# A nanobody against a GreA/GreB C-terminal domain protein

The surface this nanobody covers is mostly helical, with a short stretch of loop, and it mixes charged side chains with aromatic and aliphatic ones. It belongs to a Mucilaginibacter protein containing a transcription elongation factor GreA/GreB C-terminal domain. All structures and binding outcomes here are computed predictions, not assay measurements.

Target sequence: MRTIPLILTKEEYKLLTDQYESVTTPVFNKQKLFQELKDAKIVGPQSMPLNVVSSNSDVLIWNINKNQTFSISIVAEDSPERGTNKIRVTDPIVVALLGYPAGAMTEWEMKDGINKFKVISVGQGRVDDALAGHHRS

Starting nanobody: QVQLVESGGALVQPGGSLRLSCAASGFTSNALYDRWYRQAPGKEREWVAGMWVKVGRTSYEDSVKGRFTISRDDARNTVYLQMNSLKPEDTAVYYCNVGFGGEYWGQGTQVTVSS

Here is the predicted structure of the unmutated complex.
């Protein structure tokens, strides 16, 4: 009851364990990943819930510390990087949110310190069309 | 309390094989990873092999790839290291390490490969 386990594919799980092992990952983030990965729920890609951030999601995000709302489209590591909001699956913001459902909040240590993020909405191609204010709490 | 006990270390000739065991007690196999390390006299402890328990994905240090195999028997709550084609440079004390809310280490088991 205390925390909802992350929902991940095997490939996403591997990506997060690679981040856990990286020497550049901050201690705060390693500790969060340890707890998240220990209890993660592994699913096939066809069983990924639509409201969970995955490696091909469009995500509307609120950075609570900076009071900023922005959207990203998560793309594979080797994807062409053209596109203003195309974010690689290994980017810190994606690593912070992967496997979380819409409505979840989590903390992640970014270059400028620990930030709290809320996942406002998750979709494919619909997030940029959805007005950010209409999905608030 | 989590407790780890390694066994199976022995004196063996080059080219020989050994199977190390790490029996775990005091937890329900809710570990993130299993790992084997070794430490030769006068050297730092070095990682040898690892497994991510949830998915069973294994990895190995380059010098032991193809010769060593990490495995787990959940029914016995035991981690194994099968060591084949042993070389004198594999001589070390071998430790198992399990990631469960903290680091847990056994006391080690001595492997000596001598011609």
């Amino acid at each position: 009851m205390r925390t909802i386990p992350l929902i991940l594919t095997k490939e996403e799980y591997k990506l997060l364990t690679d981040q856990y092992e990286s020497v550049t990952t901050p201690v705060f983030n390693k500790q969060k990943l340890f707890q998240e990965l220990k209890d993660a729920k592994i699913v096939g890609p066809q069983s990924m819930p639509l409201n969970v951030v995955s490696s091909n999601s469009d995500v509307l995000i609120w950075n609570i510390n900076k009071n900023q709302t922005f959207s990203i489209s998560i793309v594979a590591e080797d994807s062409p990087e053209r596109g203003t909001n195309k974010i690689r699956v290994t980017d810190p913001i994606v690593v912070a949110l992967l496997g979380y459902p819409a409505g979840a909040m989590t903390e992640w240590e970014m270059k400028d310190g620990i930030n709290k993020f809320k996942v406002i909405s998750v979709g494919q191609g619909r997030v940029d069309d959805a007005l950010a204010g209409h999905h608030r709490s | 309390q989590v407790q780890l006990v390694e066994s199976g270390g022995a004196l063996v000739q080059p080219g020989g094989s050994l199977r190390l065991s790490c029996a775990a007690s005091g937890f329900t196999s809710n570990a993130l990873y299993d790992r084997w390390y070794r430490q030769a006299p006068g050297k730092e402890r070095e990682w040898v092999a690892g497994m991510w328990v949830k998915v069973g994905r294994t990895s190995y240090e380059d010098s032991v790839k193809g010769r060593f195999t990490i495995s787990r028997d959940d029914a016995r709550n035991t981690v194994y290291l099968q060591m084949n084609s042993l070389k004198p440079e594999d001589t070390a004390v071998y430790y198992c390490n399990v990631g469960f809310g903290g680091e847990y280490w056994g006391q080690g088991t001595q492997v000596t490969v001598s011609s």

Numbering runs sequentially along each chain rather than following an antibody scheme. Each variant is built from, and compared with, the best design so far, called the reference. Swaps are always in the nanobody, and the reference stays unless a variant replaces it.

At the start, the nanobody's CDR1 loop rests Asn30 on the target's Lys38 and Leu32 on its Phe34 and Leu37, while Arg35 forms a salt bridge with its Glu21. In CDR2, Trp52 lies against the target's Thr17, Tyr20 and Glu21, and Lys54, Val55 and Arg57 sit alongside.

## The CDR2 tip and its neighbours

Proline in place of Lys54, with isoleucine in place of Val55, is predicted to impair binding severely. Both original residues pack against the target's Tyr13 and Ile42, and Lys54 also hydrogen-bonds to the backbone of its Ala40. The variant has no reliable pose. Proline cannot donate a hydrogen bond and may distort the loop, though the swaps are not tested separately.

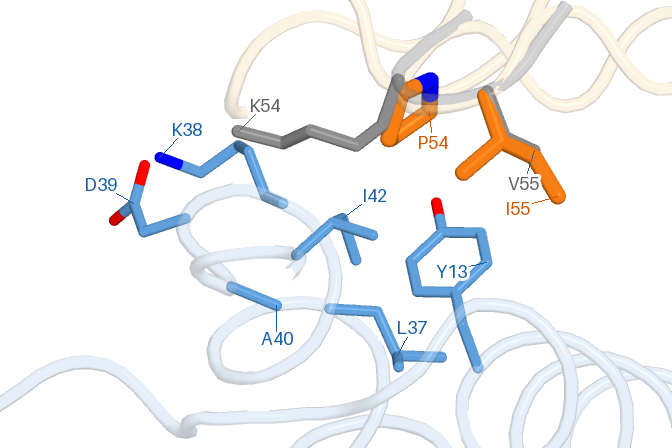
Pro54 and Ile55 laid onto the reference pose near target Tyr13, Ala40 and Ile42, with old side chains gray, new ones orange and target residues blue. Dashes in these pictures mark polar contacts in a single prediction; the text follows the consensus of the predictions, so the two can differ.

The next variant has aspartate in place of Asn30, threonine in place of Val55, tyrosine in place of Gly99 and tryptophan in place of Phe100. Its predicted effect is strongly negative, and no dependable complex emerges. Threonine brings a hydroxyl to a largely nonpolar contact, while the CDR3 swaps add bulk where the loop only grazes the target's Phe34. Either could be responsible.

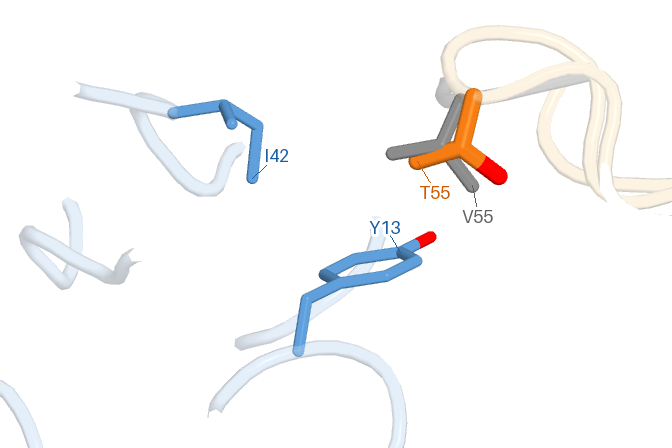
Threonine in place of Val55, laid onto the reference pose beside target Tyr13 and Ile42.

With tyrosine in place of Leu32 and aspartate in place of Lys54, the nanobody is predicted to bind much more weakly. Its position on the target becomes uncertain. Aspartate lacks lysine's reach and its ability to donate a hydrogen bond, and tyrosine may fit poorly against the target's Phe34 and Leu37.

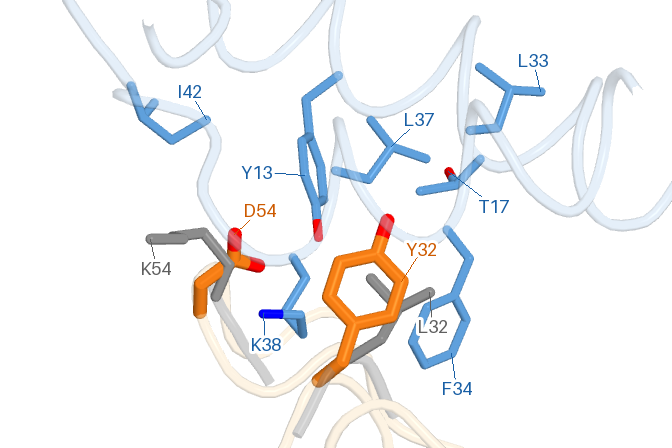
Tyr32 and Asp54 laid onto the reference pose near target Tyr13, Phe34, Leu37 and Ile42.

## The charged residues along the helix

Aspartate in place of Arg57 is predicted to improve binding. The arginine hydrogen-bonds to the target's Thr17 but lies against its Lys14, a like charge. Aspartate instead forms salt bridges with the target's Lys10 and Lys14, which probably outweigh the nearby negative charge of its Glu11. The pose shifts: Trp52 leaves the target's Tyr20 and Glu21, Leu32 reaches Tyr20, and the nanobody's Tyr33 settles on Thr17 and Glu21. This variant becomes the reference.

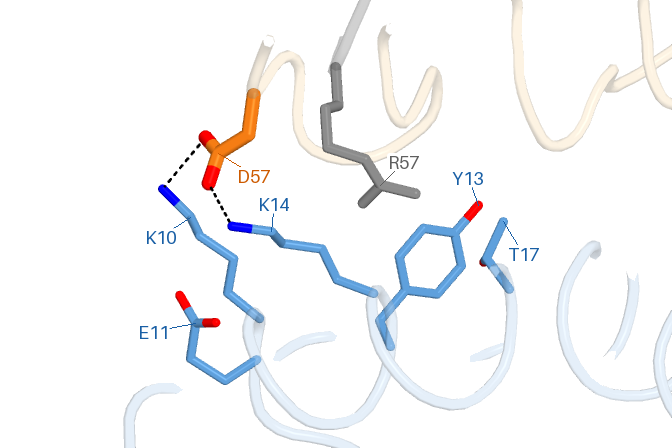
Aspartate in place of Arg57, with target Lys10, Glu11, Lys14 and Thr17.

A variant with arginine in place of Tyr33, leucine in place of Val55, leucine in place of Gly99 and alanine in place of Gly101 outperforms that reference in silico. Arg33 keeps the contact with the target's Thr17 and adds salt bridges to its Asp18 and Glu21, although Arg35 and Trp52 lose their contacts with Asp18. Leu55 touches the same target residues as valine: Lys10, Tyr13, Lys14 and Ile42.

CDR3 also engages. Leu99 covers the target's Tyr20 and Glu21, Ala101 rests on its Phe34, and the backbone of Phe100 hydrogen-bonds to Tyr20. Charge pairing and added packing both plausibly help, but no single swap can be credited. All four carry forward into the new reference.

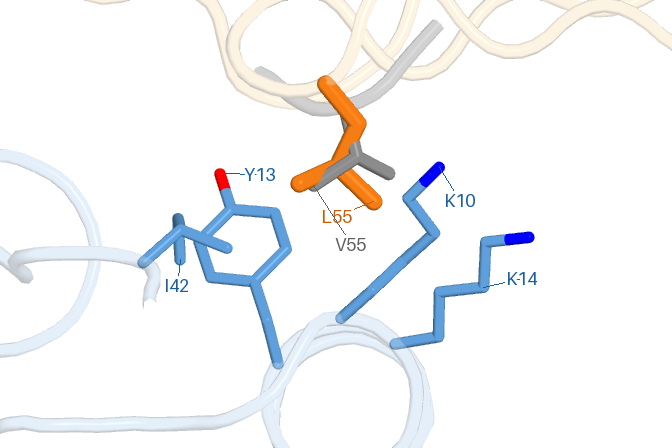
Leucine in place of Val55, among target Lys10, Tyr13, Lys14 and Ile42.

## The aromatic patches

Tyrosine in place of Phe100 leaves predicted binding essentially unchanged. Both rings pack on the target's Phe34, and the backbone hydrogen bond to its Tyr20 persists. The added hydroxyl finds no evident partner.

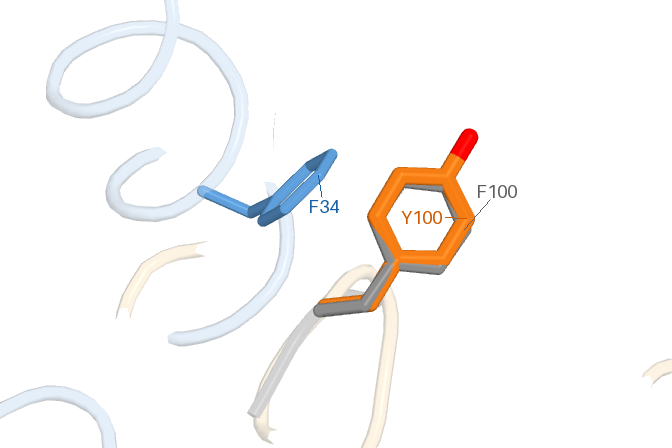
Tyrosine in place of Phe100, beside target Phe34.

Combining tyrosine in place of Leu55, glutamate in place of Asp57, isoleucine in place of Leu99 and tyrosine in place of Phe100 has a strongly negative predicted effect. No convincing pose remains. Tyr100 is tolerated alone, so suspicion falls on the others: a ring may crowd the Leu55 site, glutamate moves the charge facing the target's lysines, and isoleucine branches closer to the backbone.

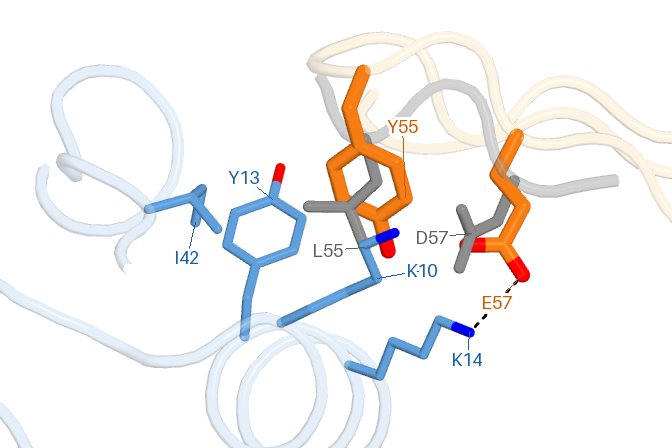
Tyr55 and Glu57, with target Lys10, Tyr13, Lys14 and Ile42.

Tyrosine in place of Trp52, with histidine in place of Leu55, underperforms badly in silico. Tyr52 retains tryptophan's packing on the target's Tyr13, Lys14 and Thr17, and gains a hydrogen bond to its Asp18. However, His55 loses the target's Ile42, and Leu32 loses Thr17. The lost nonpolar packing may matter more than the new bond.

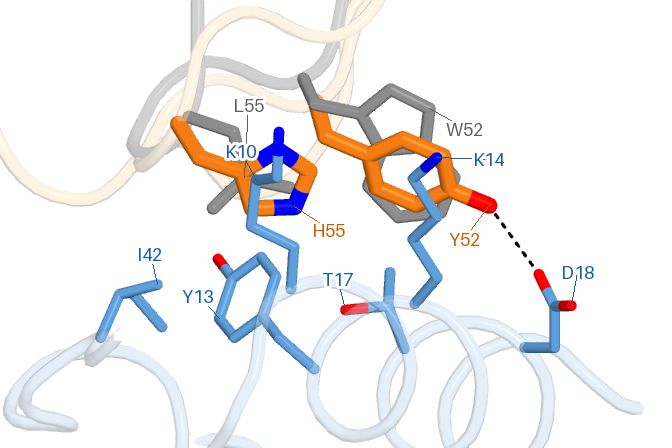
Tyr52 and His55, with target Tyr13, Thr17, Asp18 and Ile42.

Phenylalanine in place of Leu32 makes little difference to predicted binding. The ring gives up the target's Thr17 but keeps its Tyr20, Phe34 and Leu37, suggesting that this patch accepts more than one hydrophobic shape.

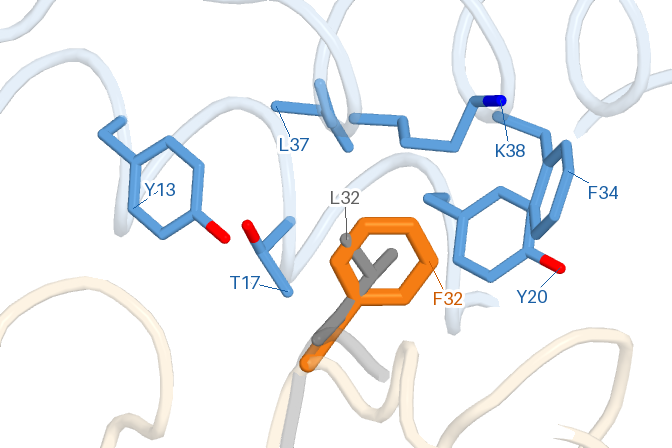
Phenylalanine in place of Leu32, near target Thr17, Tyr20, Phe34 and Leu37.

Valine in place of Leu32, phenylalanine in place of Leu55, tyrosine in place of Asp57 and leucine in place of Phe100 together impair predicted binding sharply. The pose shifts. The shorter Val32 reaches only the target's Phe34 and Lys38, Phe55 loses its Lys14, and Leu100 loses the backbone bond to its Tyr20. Neutral Tyr57 cannot form aspartate's salt bridges, and Arg33 separates from the target's Asp18. New packing by Trp52 and Leu99 apparently does not compensate.

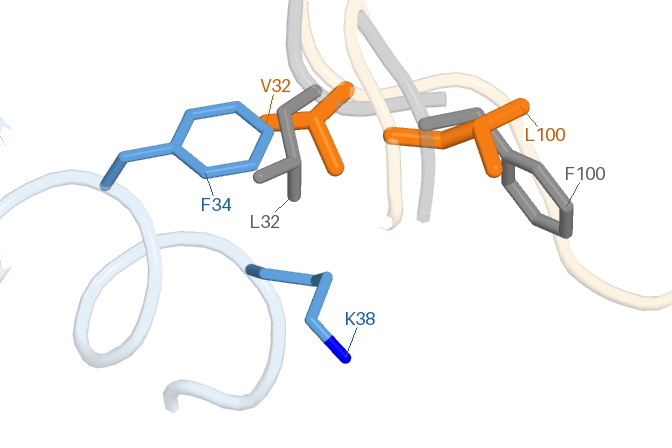
Val32 and Leu100 near target Phe34 and Lys38, with the old binder laid onto the new pose.

## The salt bridges and the packing around them

With isoleucine in place of Arg35 and tryptophan in place of Asp57, the design is predicted to bind far more weakly. The swaps remove charged partners for the target's Glu21, Lys10 and Lys14, which plausibly explains why no trustworthy pose is found.

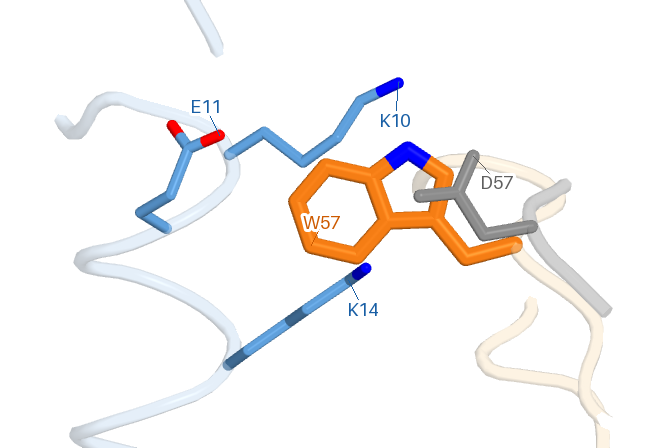
Tryptophan in place of Asp57, laid onto the reference pose near target Lys10, Glu11 and Lys14.

Another variant carries valine in place of Lys54, tyrosine in place of Leu55, phenylalanine in place of Leu99 and aspartate in place of Phe100. It falls far below the reference in silico, with its placement unresolved. Valine cannot reproduce lysine's hydrogen bonds to the backbone of the target's Lys38 and Ala40. The larger rings, or a charge beside the target's Phe34, may also contribute.

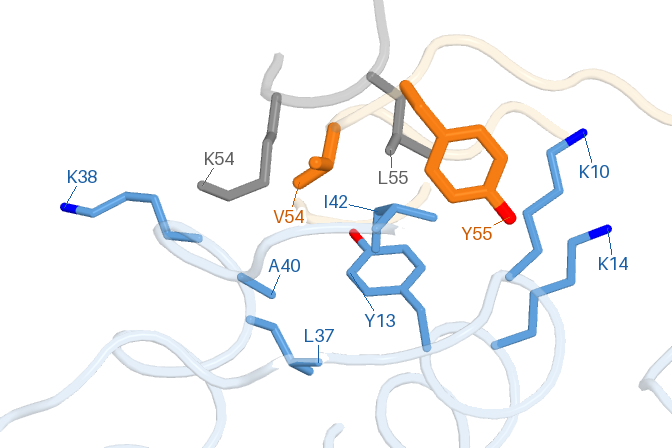
Val54 and Tyr55, with target Tyr13, Lys38, Ala40 and Ile42.

For isoleucine in place of Leu32, the predicted effect is neutral. This isomer of leucine preserves the packing against the target's Thr17, Tyr20, Phe34 and Leu37.

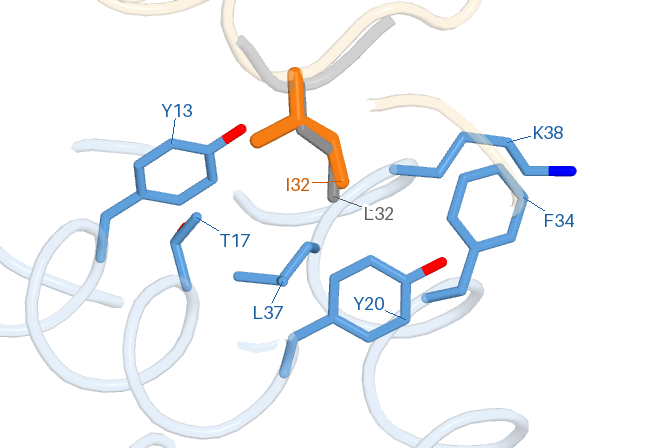
Isoleucine in place of Leu32, near target Thr17, Tyr20, Phe34 and Leu37.

Phenylalanine in place of Trp52, isoleucine in place of Leu55, arginine in place of Asp57 and tyrosine in place of Phe100 are together predicted to impair binding greatly. Phe52 and Tyr100 keep their predecessors' contacts, but Ile55 loses the target's Lys14, and both Leu32 and Arg33 lose its Thr17. Arg57 pairs with the target's Glu11 while returning a positive charge to Lys14. This undoes an earlier favorable swap and is a likely contributor.

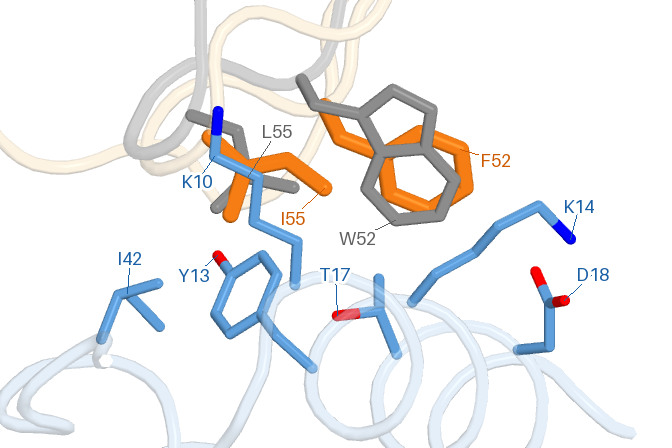
Phe52 and Ile55, with target Tyr13, Lys14, Thr17 and Ile42.

## CDR3 and the flanking loops

Leucine in place of Ala101 is predicted to bind about as well as the reference. Both side chains touch the target's Phe34, and the extra bulk finds no further partner.

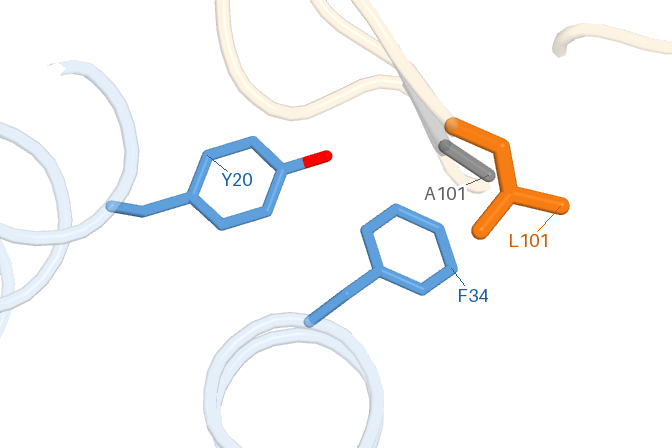
Leucine in place of Ala101, near target Tyr20 and Phe34.

With isoleucine in place of Thr28 and leucine in place of Phe100, the nanobody is predicted to bind more tightly. Neither residue at position 28 makes a lasting target contact. Leu100 keeps the backbone hydrogen bond to the target's Tyr20 but no longer packs on its Phe34. These contacts do not explain the gain. Both swaps carry forward into the new reference.

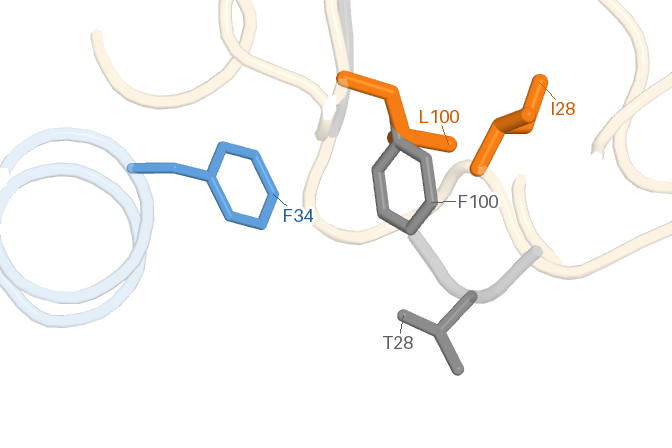
Ile28 and Leu100, shown with target Phe34.

Serine in place of Leu32, proline in place of Arg35, alanine in place of Leu55 and phenylalanine in place of Leu100 give a strongly negative predicted effect. The model cannot place this variant with confidence. Serine and alanine offer much less nonpolar surface, while proline removes a salt bridge to the target's Glu21 and may disturb the nanobody's fold.

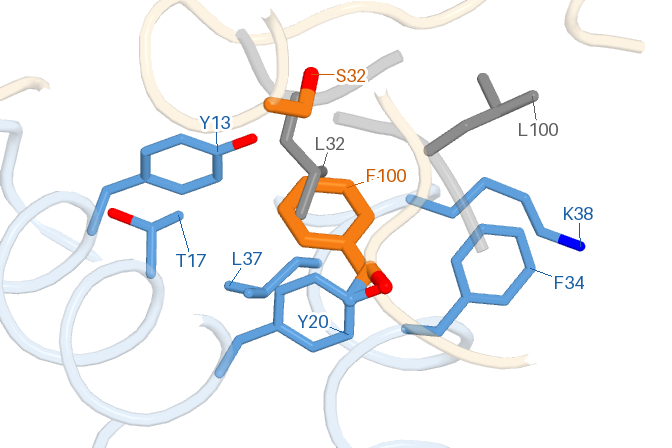
Ser32 and Phe100 laid onto the reference pose near target Tyr20, Phe34 and Leu37.

Phenylalanine in place of Trp52, on its own, has no appreciable predicted effect. The smaller ring still covers the target's Tyr13, Lys14 and Thr17. Asp57 gains packing on Lys14, while Leu32 and Arg33 lose Thr17. This suggests that Phe52 is not the main problem in the earlier combination containing it.

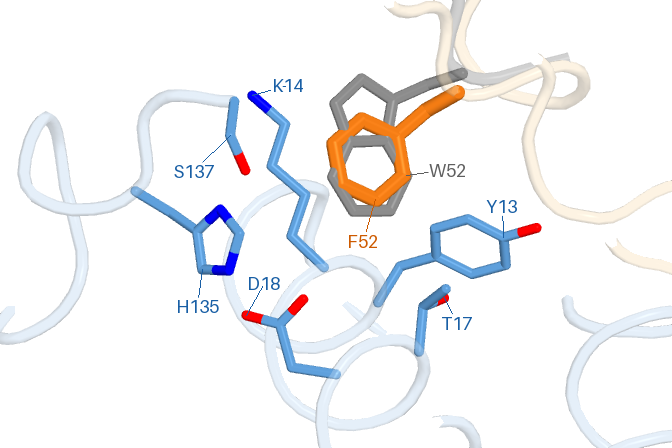
Phenylalanine in place of Trp52, with target Tyr13, Lys14 and Thr17.

## What this surface asks of a binder

The best design carries Ile28, Arg33, Leu55, Asp57, Leu99, Leu100 and Ala101. It is predicted to bind far more tightly than the starting nanobody, and its interface is modelled with confidence.

Final nanobody: QVQLVESGGALVQPGGSLRLSCAASGFISNALRDRWYRQAPGKEREWVAGMWVKLGDTSYEDSVKGRFTISRDDARNTVYLQMNSLKPEDTAVYYCNVLLAGEYWGQGTQVTVSS

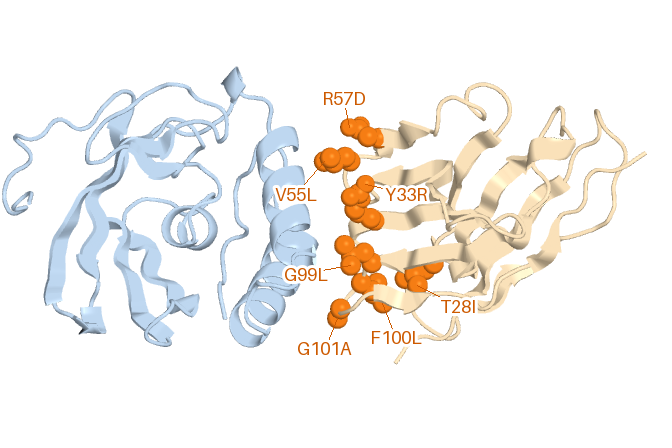
The whole final complex, with the target pale blue, the binder pale orange and side chains that differ from the start as orange spheres.

The predictions favor matching the charges along the target's helix. Aspartate at nanobody position 57, facing the target's Lys10 and Lys14, is the only gain traced to a single swap. Arginines at 33 and 35 pair with the target's Glu21.

They also favor fitted hydrophobic packing. Nanobody position 32 accepts leucine, isoleucine or phenylalanine against the target's Tyr20, Phe34 and Leu37. Position 52 accepts tryptophan or phenylalanine over its Tyr13, Lys14 and Thr17. Lys54 and Leu55 cover its Tyr13 and Ile42, with the lysine also bonding to the target backbone. In CDR3, Leu99 packs on the target's Tyr20 and the backbone at 100 hydrogen-bonds to it, while the side chains at 100 and 101 have some latitude.

The predictions disfavor replacing Lys54 or Arg35, removing the negative charge at 57, shrinking Leu32, and putting rings or polar groups at 55. These warnings come mostly from combined swaps, so the cost of each alone remains uncertain.